# Fitting a nanobody to a mixed surface on a Vibrio DUF3168 protein

How does a binder grip a surface where charged, polar and oily groups sit side by side? Covering the oily groups is favorable, but burying their polar neighbors costs energy unless they find new partners. This is the problem that a DUF3168 domain-containing protein from Vibrio poses for a 118-residue nanobody. Nothing here is measured: every structure and outcome is computed.

Target sequence: MSEQLKAWIESLLDIKYQYSMGAWVDNETVQYMCAIYNMGGAPVDVDTRRPRFRILLVGPVNGRQFGATLLSDIELLIQESIDGTVPCGAAAIRAMTEPSGVGYTEENRPFVSVDFQLTY

Starting nanobody: QVQLQESGGGLVQAGGSLRLSCAASGTNIKYFQMGWYRQAPGKERELVAGIGSKGRPYYADSVKSRFTISRDNAKNTVYLQMNSLKPEDTAVYYCAAEDDDDPGNPYWGQGTQVTVSS

Modelled complex:
């Protein structure tokens, strides 16, 4: 399901983020990164799975002014989850949180996160 | 070489309006995210408005409802309509262009001064 979530995010965002699954590793040569963390989820039921994923968008080193771009991209994903398409193979997608505010790494990279729950 | 030329800045009284233009050359902005940033003396450069390559605009909270960003890809130009200007909008305004396929390497204009008098 995480690959389908990645494809869904890629289809919605204009900027070509570099995607990583499971962990974010600061690669100084990559300016915009999207990390997708599998957070587990609700107990598996008979015919229903509800995995949770954290989406972390990270912007450029010393790029504090680009935090608003990340927040706008996160808000687009949230809006699409409310009234748009769903990832391939999912019945539903739902934001579990408001987006975090813009945070900054020690390298002054802006970052924003949101948690989604998929149902399939 | 991508070049960005801002125009339309100047002196205006509070409550007035200005329209900034950013003409791009050396590339087609069709696949670029475009934005307006501003920097007042002693302050960090901050986003004012951005517009994605597919035309989705977004704004800083401080200018929302007063400013409108737009793009005209046929003219290779991005605009910022600034209404209900306030003295705190006084800054140098910069146009930025960022290729969707090479993010993190923005091109910047030289800037245009906007001064809002009380």
């Amino acid at each position: 399901m995480s690959e389908q979530l990645k494809a869904w995010i890629e289809s919605l965002l204009d900027i070509k983020y570099q995607y990583s699954m499971g962990a974010w590793v600061d690669n100084e040569t990559v300016q915009y990164m999207c990390a997708i963390y599998n957070m587990g989820g609700a107990p598996v039921d008979v015919d229903t799975r509800r995995p949770r994923f954290r989406i972390l968008l990270v912007g450029p080193v010393n790029g504090r002014q680009f935090g608003a771009t990340l927040l706008s991209d996160i808000e687009l994903l949230i809006q699409e989850s409310i009234d748009g398409t769903v990832p391939c193979g999912a019945a539903a997608i739902r934001a579990m949180t408001e987006p975090s505010g813009v945070g900054y790494t020690e390298e002054n990279r802006p970052f924003v996160s949101v948690d989604f729950q998929l149902t399939y | 070489q991508v070049q960005l030329q801002e125009s339309g800045g100047g002196l205006v009284q509070a409550g007035g309006s200005l329209r900034l233009s950013c003409a791009a050359s050396g590339t087609n902005i069709k696949y670029f995210q475009m934005g307006w940033y501003r920097q007042a003396p002693g302050k960090e450069r901050e986003l004012v408005a951005g517009i994605g390559s597919k035309g989705r605009p977004y704004y800083a909270d401080s200018v929302k409802s007063r400013f409108t960003i737009s793009r005209d890809n046929a003219k290779n130009t991005v605009y910022l309509q600034m209404n209900s200007l306030k003295p705190e909008d006084t800054a140098v305004y910069y146009c930025a262009a960022e290729d969707d396929d090479d993010p993190g390497n923005p091109y910047w204009g030289q800037g245009t001064q906007v001064t809002v008098s009380s």

Numbering runs sequentially along each chain, without an antibody scheme. In the starting model, the nanobody's CDR2 and CDR3 loops meet a target loop containing D14, I15 and K16. CDR2 and the framework also lie against a helical stretch of the target, from Q65 to L76. Each trial mutates the parent sequence, meaning the best design so far, and is compared with it.

## Trial 1: K54R and Y58R

What do K54R and Y58R do to binding?

Prediction: Binding becomes much weaker.

In the parent's CDR2, K54 forms a salt bridge with target D14, while Y58 rests against target A68, T69 and S72 and hydrogen-bonds to T69. The variant has no reliable placement. Arginine may suit that uncharged patch poorly, but either mutation could be responsible.

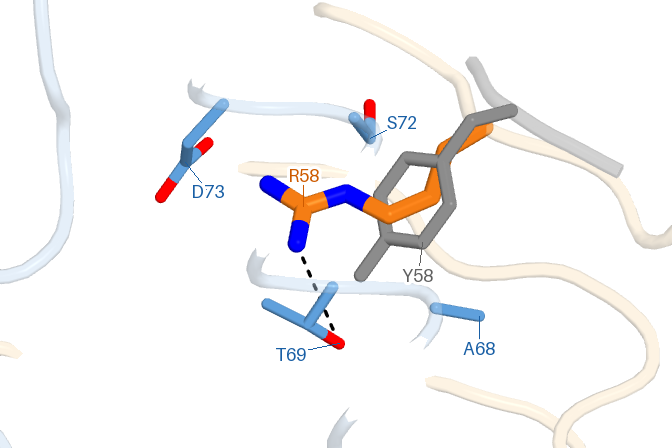
Y58R beside target A68, T69, S72 and D73, with the old side chain gray, the new one orange and target residues blue. Only one of the repeated predictions is pictured each time, with dashes for its possible hydrogen bonds; a bond that most other predictions lack is treated as absent in the text.

## Trial 2: S53K and K54H

Are S53K and K54H harmful or helpful?

Prediction: Very harmful, apparently.

Both CDR2 residues originally engage target D14, S53 through its backbone and K54 through its charge. The variant's position is uncertain. Histidine is mostly neutral, and a lysine moved one place along may be unable to rebuild the salt bridge.

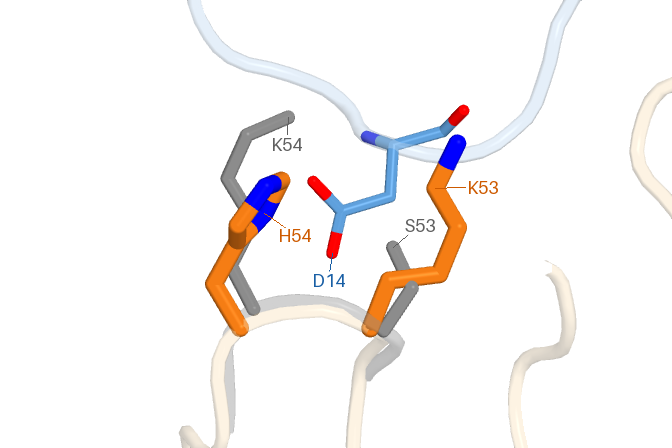
S53K and K54H near target D14, overlaid on the parent's pose.

## Trial 3: G52T and Y58L

Do G52T and Y58L benefit engagement of the target?

Prediction: No, they are strongly detrimental.

Binder G52 only grazes target D14, so threonine adds a branched side chain where there was none. Leucine removes the ring and hydroxyl that Y58 offers the target helix. No convincing complex emerges to show which matters.

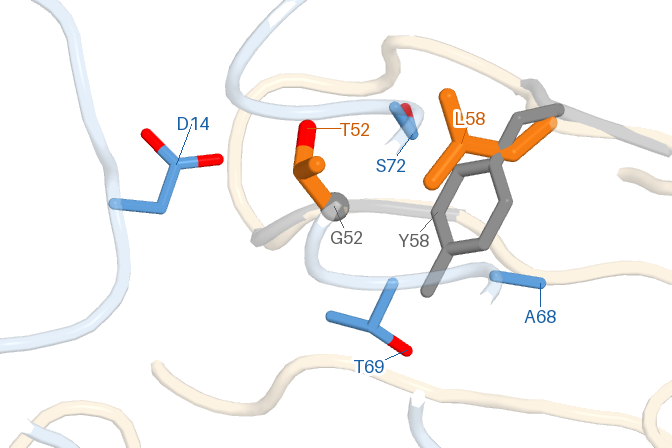
G52T and Y58L on the parent's pose, with target D14, A68, T69 and S72.

## Trial 4: S53H and G104M

How do S53H and G104M affect binding?

Prediction: It weakens sharply.

The parent's S53 backbone hydrogen-bonds to target D14, and G104 in CDR3 skims target Q31, Y32 and P60. Larger side chains could crowd these spots or reshape the loops, though the new contacts cannot be established.

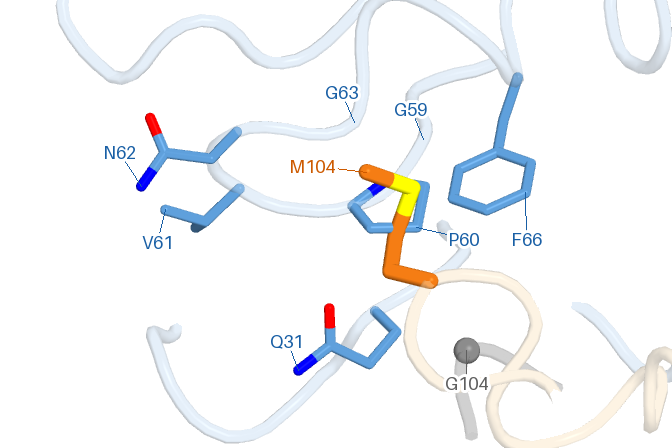
G104M superimposed on the parent's pose near target Q31, P60 and F66.

## Trial 5: S53N and D100E

Does pairing S53N with D100E hurt or help?

Prediction: It appears to hurt considerably.

In CDR3, D100 touches target D14 and shares a backbone-to-backbone hydrogen bond with target K16. Binder S53 holds the same target loop. Both mutations are chemically mild, yet the variant finds no dependable pose, and the old contacts do not explain why.

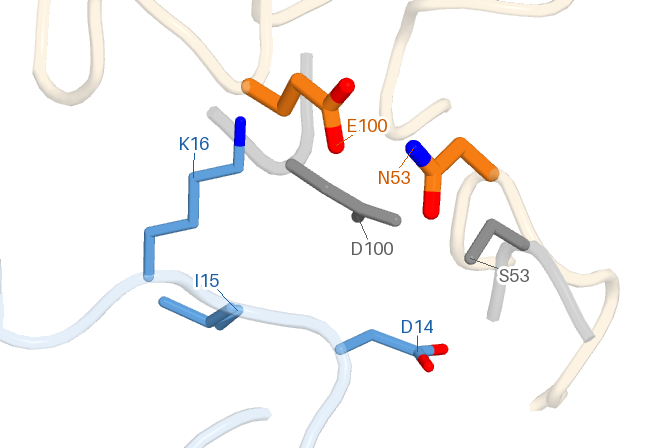
S53N and D100E beside target D14, I15 and K16.

## Trial 6: G52P, D100Y and D101N

Can G52P, D100Y and D101N be considered beneficial?

Prediction: No, they are highly detrimental.

Proline restricts the CDR2 backbone, while the other mutations remove two negative charges from CDR3 beside target K16. Backbone strain and lost attraction are both plausible, but the modelled complex is too uncertain to distinguish them.

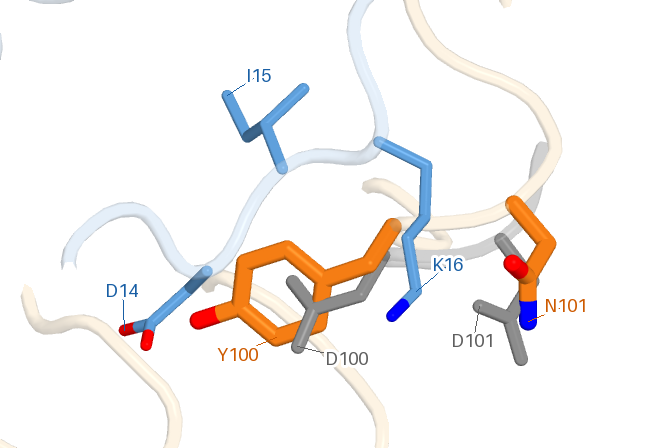
D100Y and D101N laid over the parent's pose, with target D14, I15 and K16.

## Trial 7: P103N and G104R

What happens to binding with P103N and G104R?

Prediction: It becomes far weaker.

Binder P103 nestles against target I15 and Y32. Replacing a proline-glycine pair with polar side chains may sacrifice both that nonpolar contact and the shape of CDR3. No trustworthy arrangement takes its place.

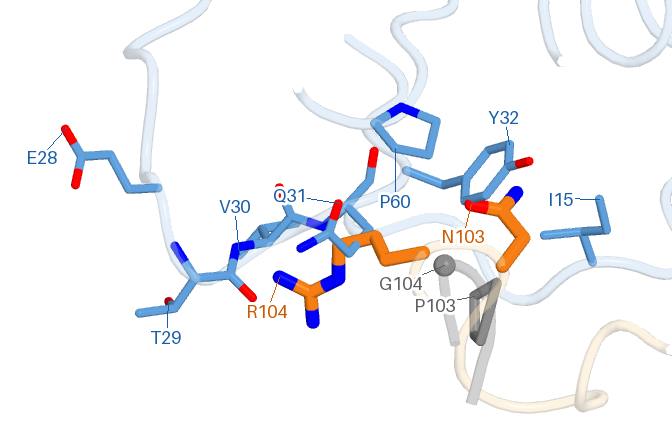
P103N and G104R on the parent's pose, near target I15, Q31, Y32 and P60.

## Trial 8: Y58F and P103H

Are Y58F and P103H a help or a hindrance?

Prediction: A major hindrance, apparently.

Phenylalanine keeps the ring at binder position 58 but cannot hydrogen-bond to target T69. Histidine puts a larger, polar ring where proline meets target I15 and Y32. The variant cannot be placed with confidence, and the two effects remain entangled.

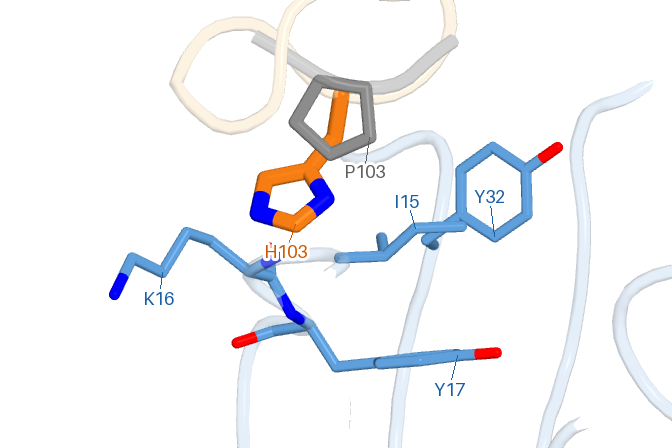
P103H overlaid on the parent's pose beside target I15, K16, Y17 and Y32.

## Trial 9: R56H, Y58F and G104L

Do R56H, Y58F and G104L favor engagement?

Prediction: No, they work strongly against it.

In CDR2, R56 hydrogen-bonds to the side chain and backbone of target S72, pairs with target D73 and leans on target L76. Histidine probably lacks the reach and charge for this job. With two other mutations and no settled pose, that remains an inference.

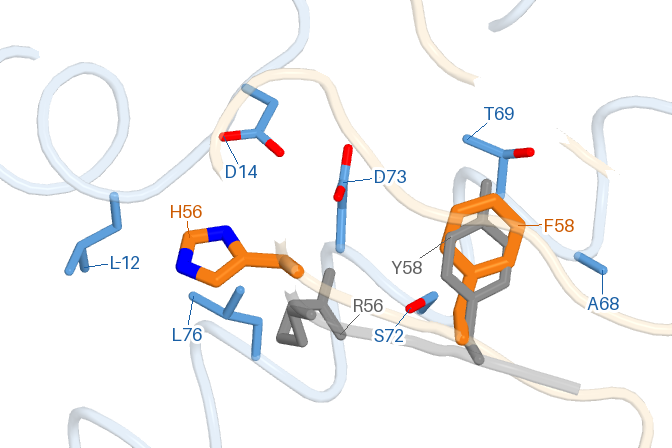
R56H and Y58F with target D14, T69, S72, D73 and L76.

## Trial 10: G52F, D100E and P106V

What consequence do G52F, D100E and P106V have for binding?

Prediction: Binding becomes stronger.

Where glycine offered almost nothing, F52 spans target D14 and I15 in the loop and T69 and D73 in the helix. In CDR3, V106 settles against target F66, which proline hardly reached. Binder E100 keeps the backbone bond to target K16 and adds contact with I15, but brings its negative charge close to target D14.

Elsewhere, binder P103 gains contact with target K16 as D101 loses it, and binder S53 gives up its hydrogen bond. Fuller nonpolar packing plausibly outweighs the costs, though no single mutation can take the credit. All three enter the parent sequence.

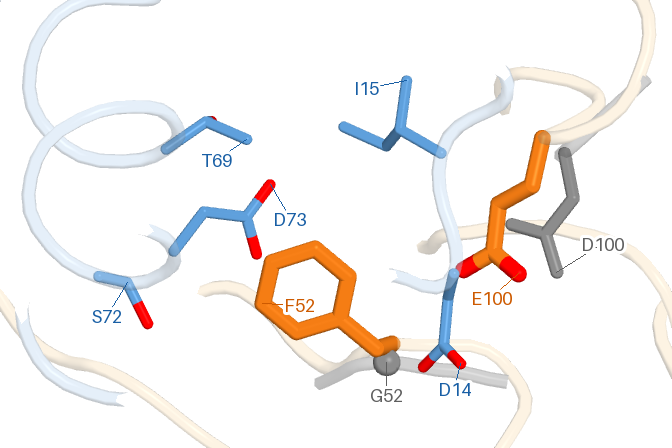
G52F and D100E among target D14, I15, T69, S72 and D73.

## Trial 11: D101Y and G104S

Are D101Y and G104S harmful or helpful?

Prediction: Markedly harmful, it seems.

These CDR3 residues make only glancing contact, D101 with target K16 and G104 with target Q31 and Y32. That hardly explains why the variant lacks a credible pose. Loop shape or longer-range charge attraction may be involved.

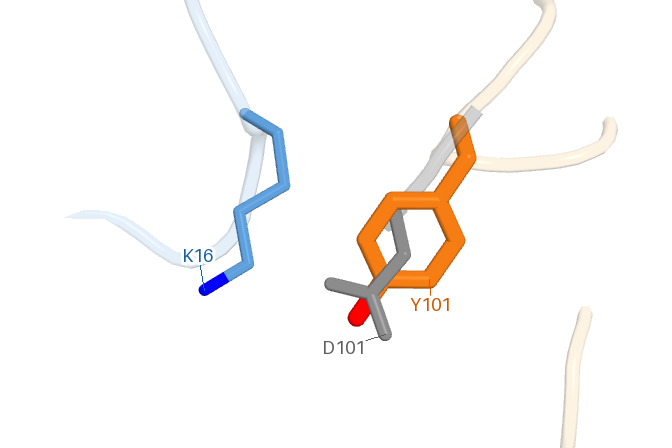
D101Y next to target K16.

## Trial 12: F52Y and R56E

Can F52Y and R56E be regarded as beneficial?

Prediction: No, they are severely detrimental.

R56E reverses the charge of the binder's partner for target D73, probably turning attraction into repulsion. F52Y adds a hydroxyl to a ring already fitted between the target's loop and helix. Where the new side chains would sit is unresolved.

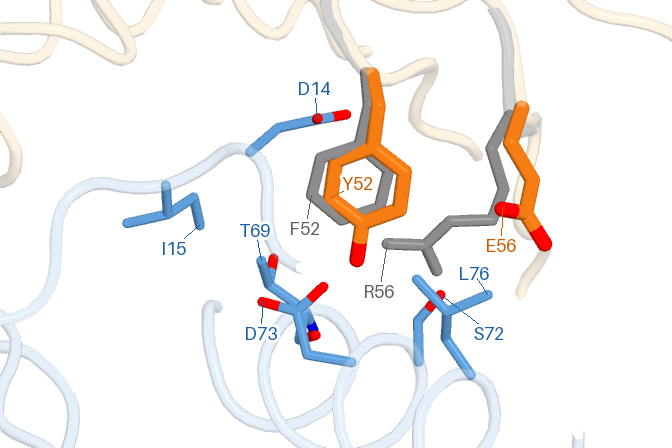
F52Y and R56E on the parent's pose, with target D14, I15, S72, D73 and L76.

## Trial 13: K54R and Y58R

With F52 now present, what do K54R and Y58R do to binding?

Prediction: It again becomes much weaker.

The parent still uses K54 against target D14 and Y58 against target A68, T69 and S72. As in trial 1, the double arginine variant has no well-defined pose, suggesting that the added packing cannot compensate.

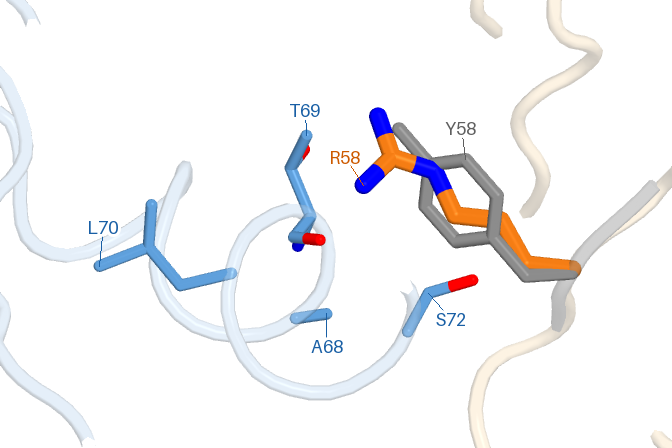
Y58R superimposed on the parent's pose beside target A68, T69, L70 and S72.

## Trial 14: Y58F and E100D

Do Y58F and E100D hurt or help?

Prediction: They help, apparently.

Binder F58 loses the hydrogen bond to target T69 but still covers A68, T69 and S72. Returning to the shorter D100 removes the close approach of like charges at target D14 and preserves the backbone bond to target K16. Binder F52 also reaches target S72, and K54 gains a backbone hydrogen bond to target D14, while P103 leaves target K16.

Eased repulsion may drive the gain. The hydroxyl appears dispensable here, which casts suspicion on the mutations accompanying Y58F in trials 8 and 9. Both changes are carried forward.

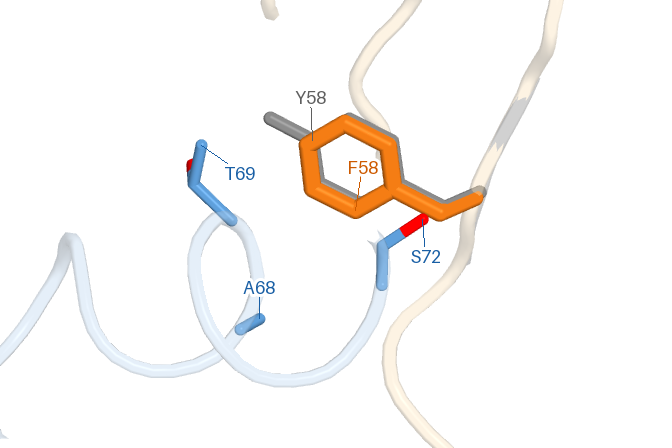
Y58F against target A68, T69 and S72.

## Trial 15: Q33H and F58I

Are Q33H and F58I beneficial for engagement?

Prediction: Yes, they are beneficial.

In CDR1, Q33's hydrogen bond to target T69 gives way to contact between H33 and target D14. The smaller I58 keeps target T69 and S72 but releases A68. Binder F52 leaves the helix and rests on target D14 and I15.

Two salt bridges appear, joining framework E44 to target R64 and binder R56 to target D14. The nanobody seems to resettle with better charge pairing, an effect that cannot be assigned to either mutation alone. Both join the parent sequence.

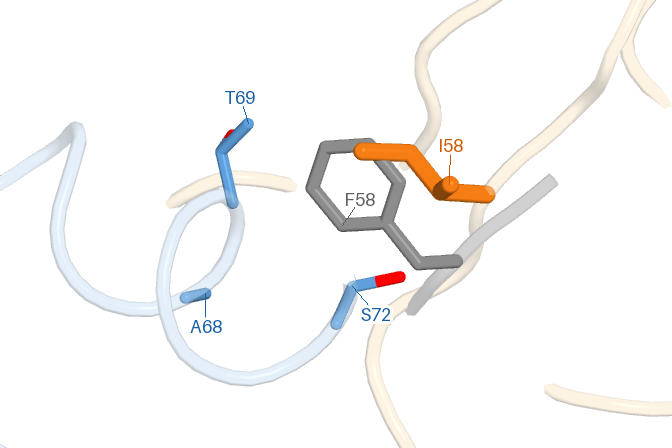
F58I alongside target A68, T69 and S72.

## Trial 16: F52Y, R56K and I58Q

How does binding respond to F52Y, R56K and I58Q?

Prediction: It weakens greatly.

The parent's R56 bridges target D14 and D73, which lysine may struggle to do without arginine's broad, forked tip. The other mutations add polarity to two nonpolar CDR2 contacts. Any of these could explain the absence of a reliable complex.

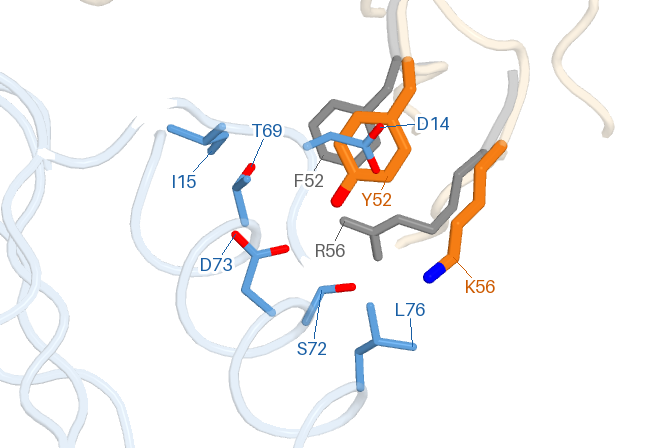
F52Y and R56K laid over the parent's pose, with target D14, I15, D73 and L76.

## Trial 17: F52G and V106P

Are the reversions F52G and V106P harmful or helpful?

Prediction: Very harmful, apparently.

They remove the binder's ring from target D14 and I15 and its valine from target F66, leaving no clear pose. This supports the packing interpretation of trial 10, still without separating the two positions.

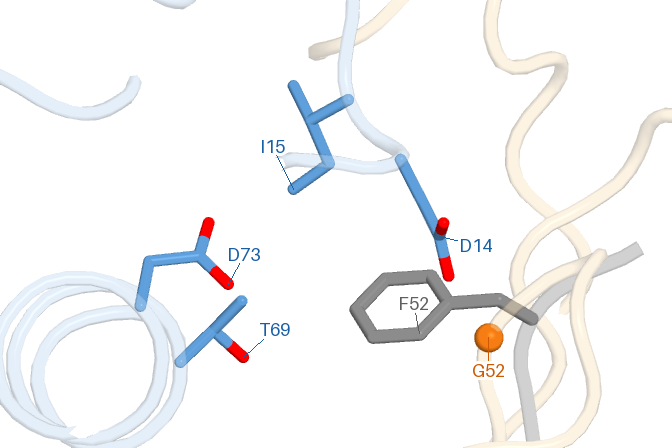
F52G near target D14, I15, T69 and D73.

## Trial 18: F52E and D100G

Does engagement benefit from F52E and D100G?

Prediction: No, it suffers heavily.

Glutamate replaces the binder's ring with a negative charge beside target D14, a likely source of repulsion. Binder D100 now only brushes target K16, but glycine could loosen CDR3. The variant's placement is too doubtful to check either idea.

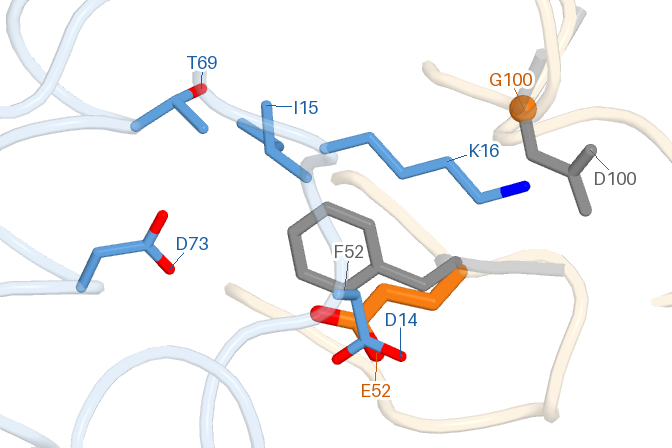
F52E and D100G on the parent's pose, with target D14, I15, K16, T69 and D73.

## Trial 19: H33F and P103M

What do H33F and P103M mean for binding?

Prediction: Binding becomes much weaker.

Binder H33 touches target D14, whereas F33 finds no lasting partner. M103 keeps target Y32 and adds I15. Hydrogen bonds form from binder R56 to target S72 and from binder N105 to target Q31, but framework W108 loses target F66. The losses may outweigh the gains, although the contacts alone do not explain so large a drop. The parent sequence stays.

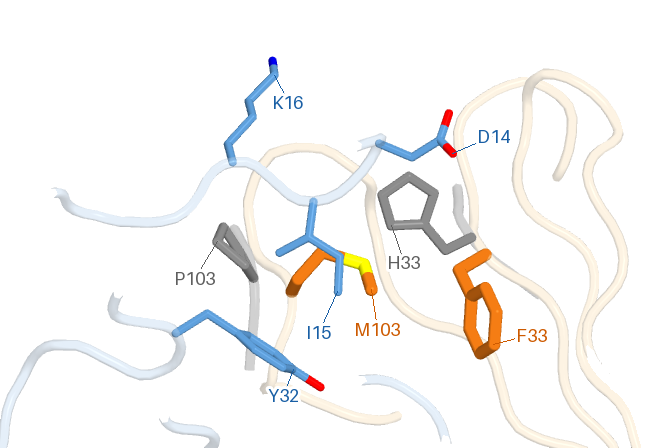
H33F and P103M with target D14, I15, K16 and Y32.

## The resulting design: Q33H, G52F, Y58I and P106V

The best design comes from trial 15 and is predicted to bind far better than the start. It carries four mutations, position 100 having returned to aspartate.

Final sequence: QVQLQESGGGLVQAGGSLRLSCAASGTNIKYFHMGWYRQAPGKERELVAGIFSKGRPIYADSVKSRFTISRDNAKNTVYLQMNSLKPEDTAVYYCAAEDDDDPGNVYWGQGTQVTVSS

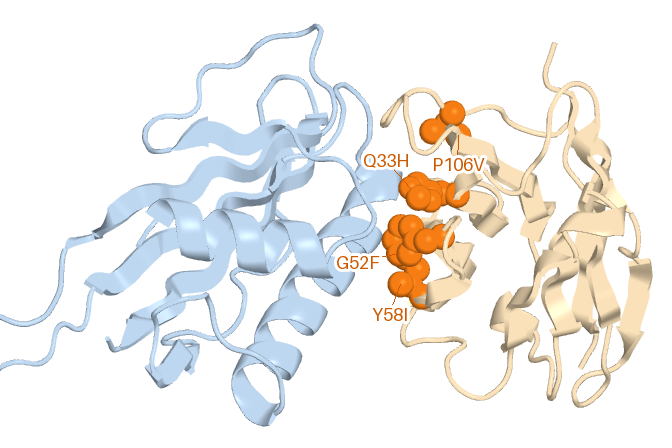
The whole final complex, with the target pale blue, the binder pale orange and side chains that differ from the start as orange spheres.

## What this target wants from a binder

The predictions favor nonpolar packing across the site. Binder F52 covers target D14 and I15, I58 meets target T69 and S72, and P103 lies against target Y32. Binder V106 joins framework Y37 and W108 around target F66, while framework L47 covers target A68. Position 58 appears to need neither a hydroxyl nor a ring.

They also favor complementary charges: binder R56 between target D14 and D73, binder E44 opposite target R64, and binder D101 opposite target K16. Histidine at binder position 33 supplies a polar neighbor for target D14.

The predictions disfavor combinations that replace binder R56, put glycine or an acid at 52, put arginine or glutamine at 58, or disturb S53, K54, P103 or G104. Because every trial changes several residues, these are warnings about combinations, and some of the individual mutations may be harmless alone.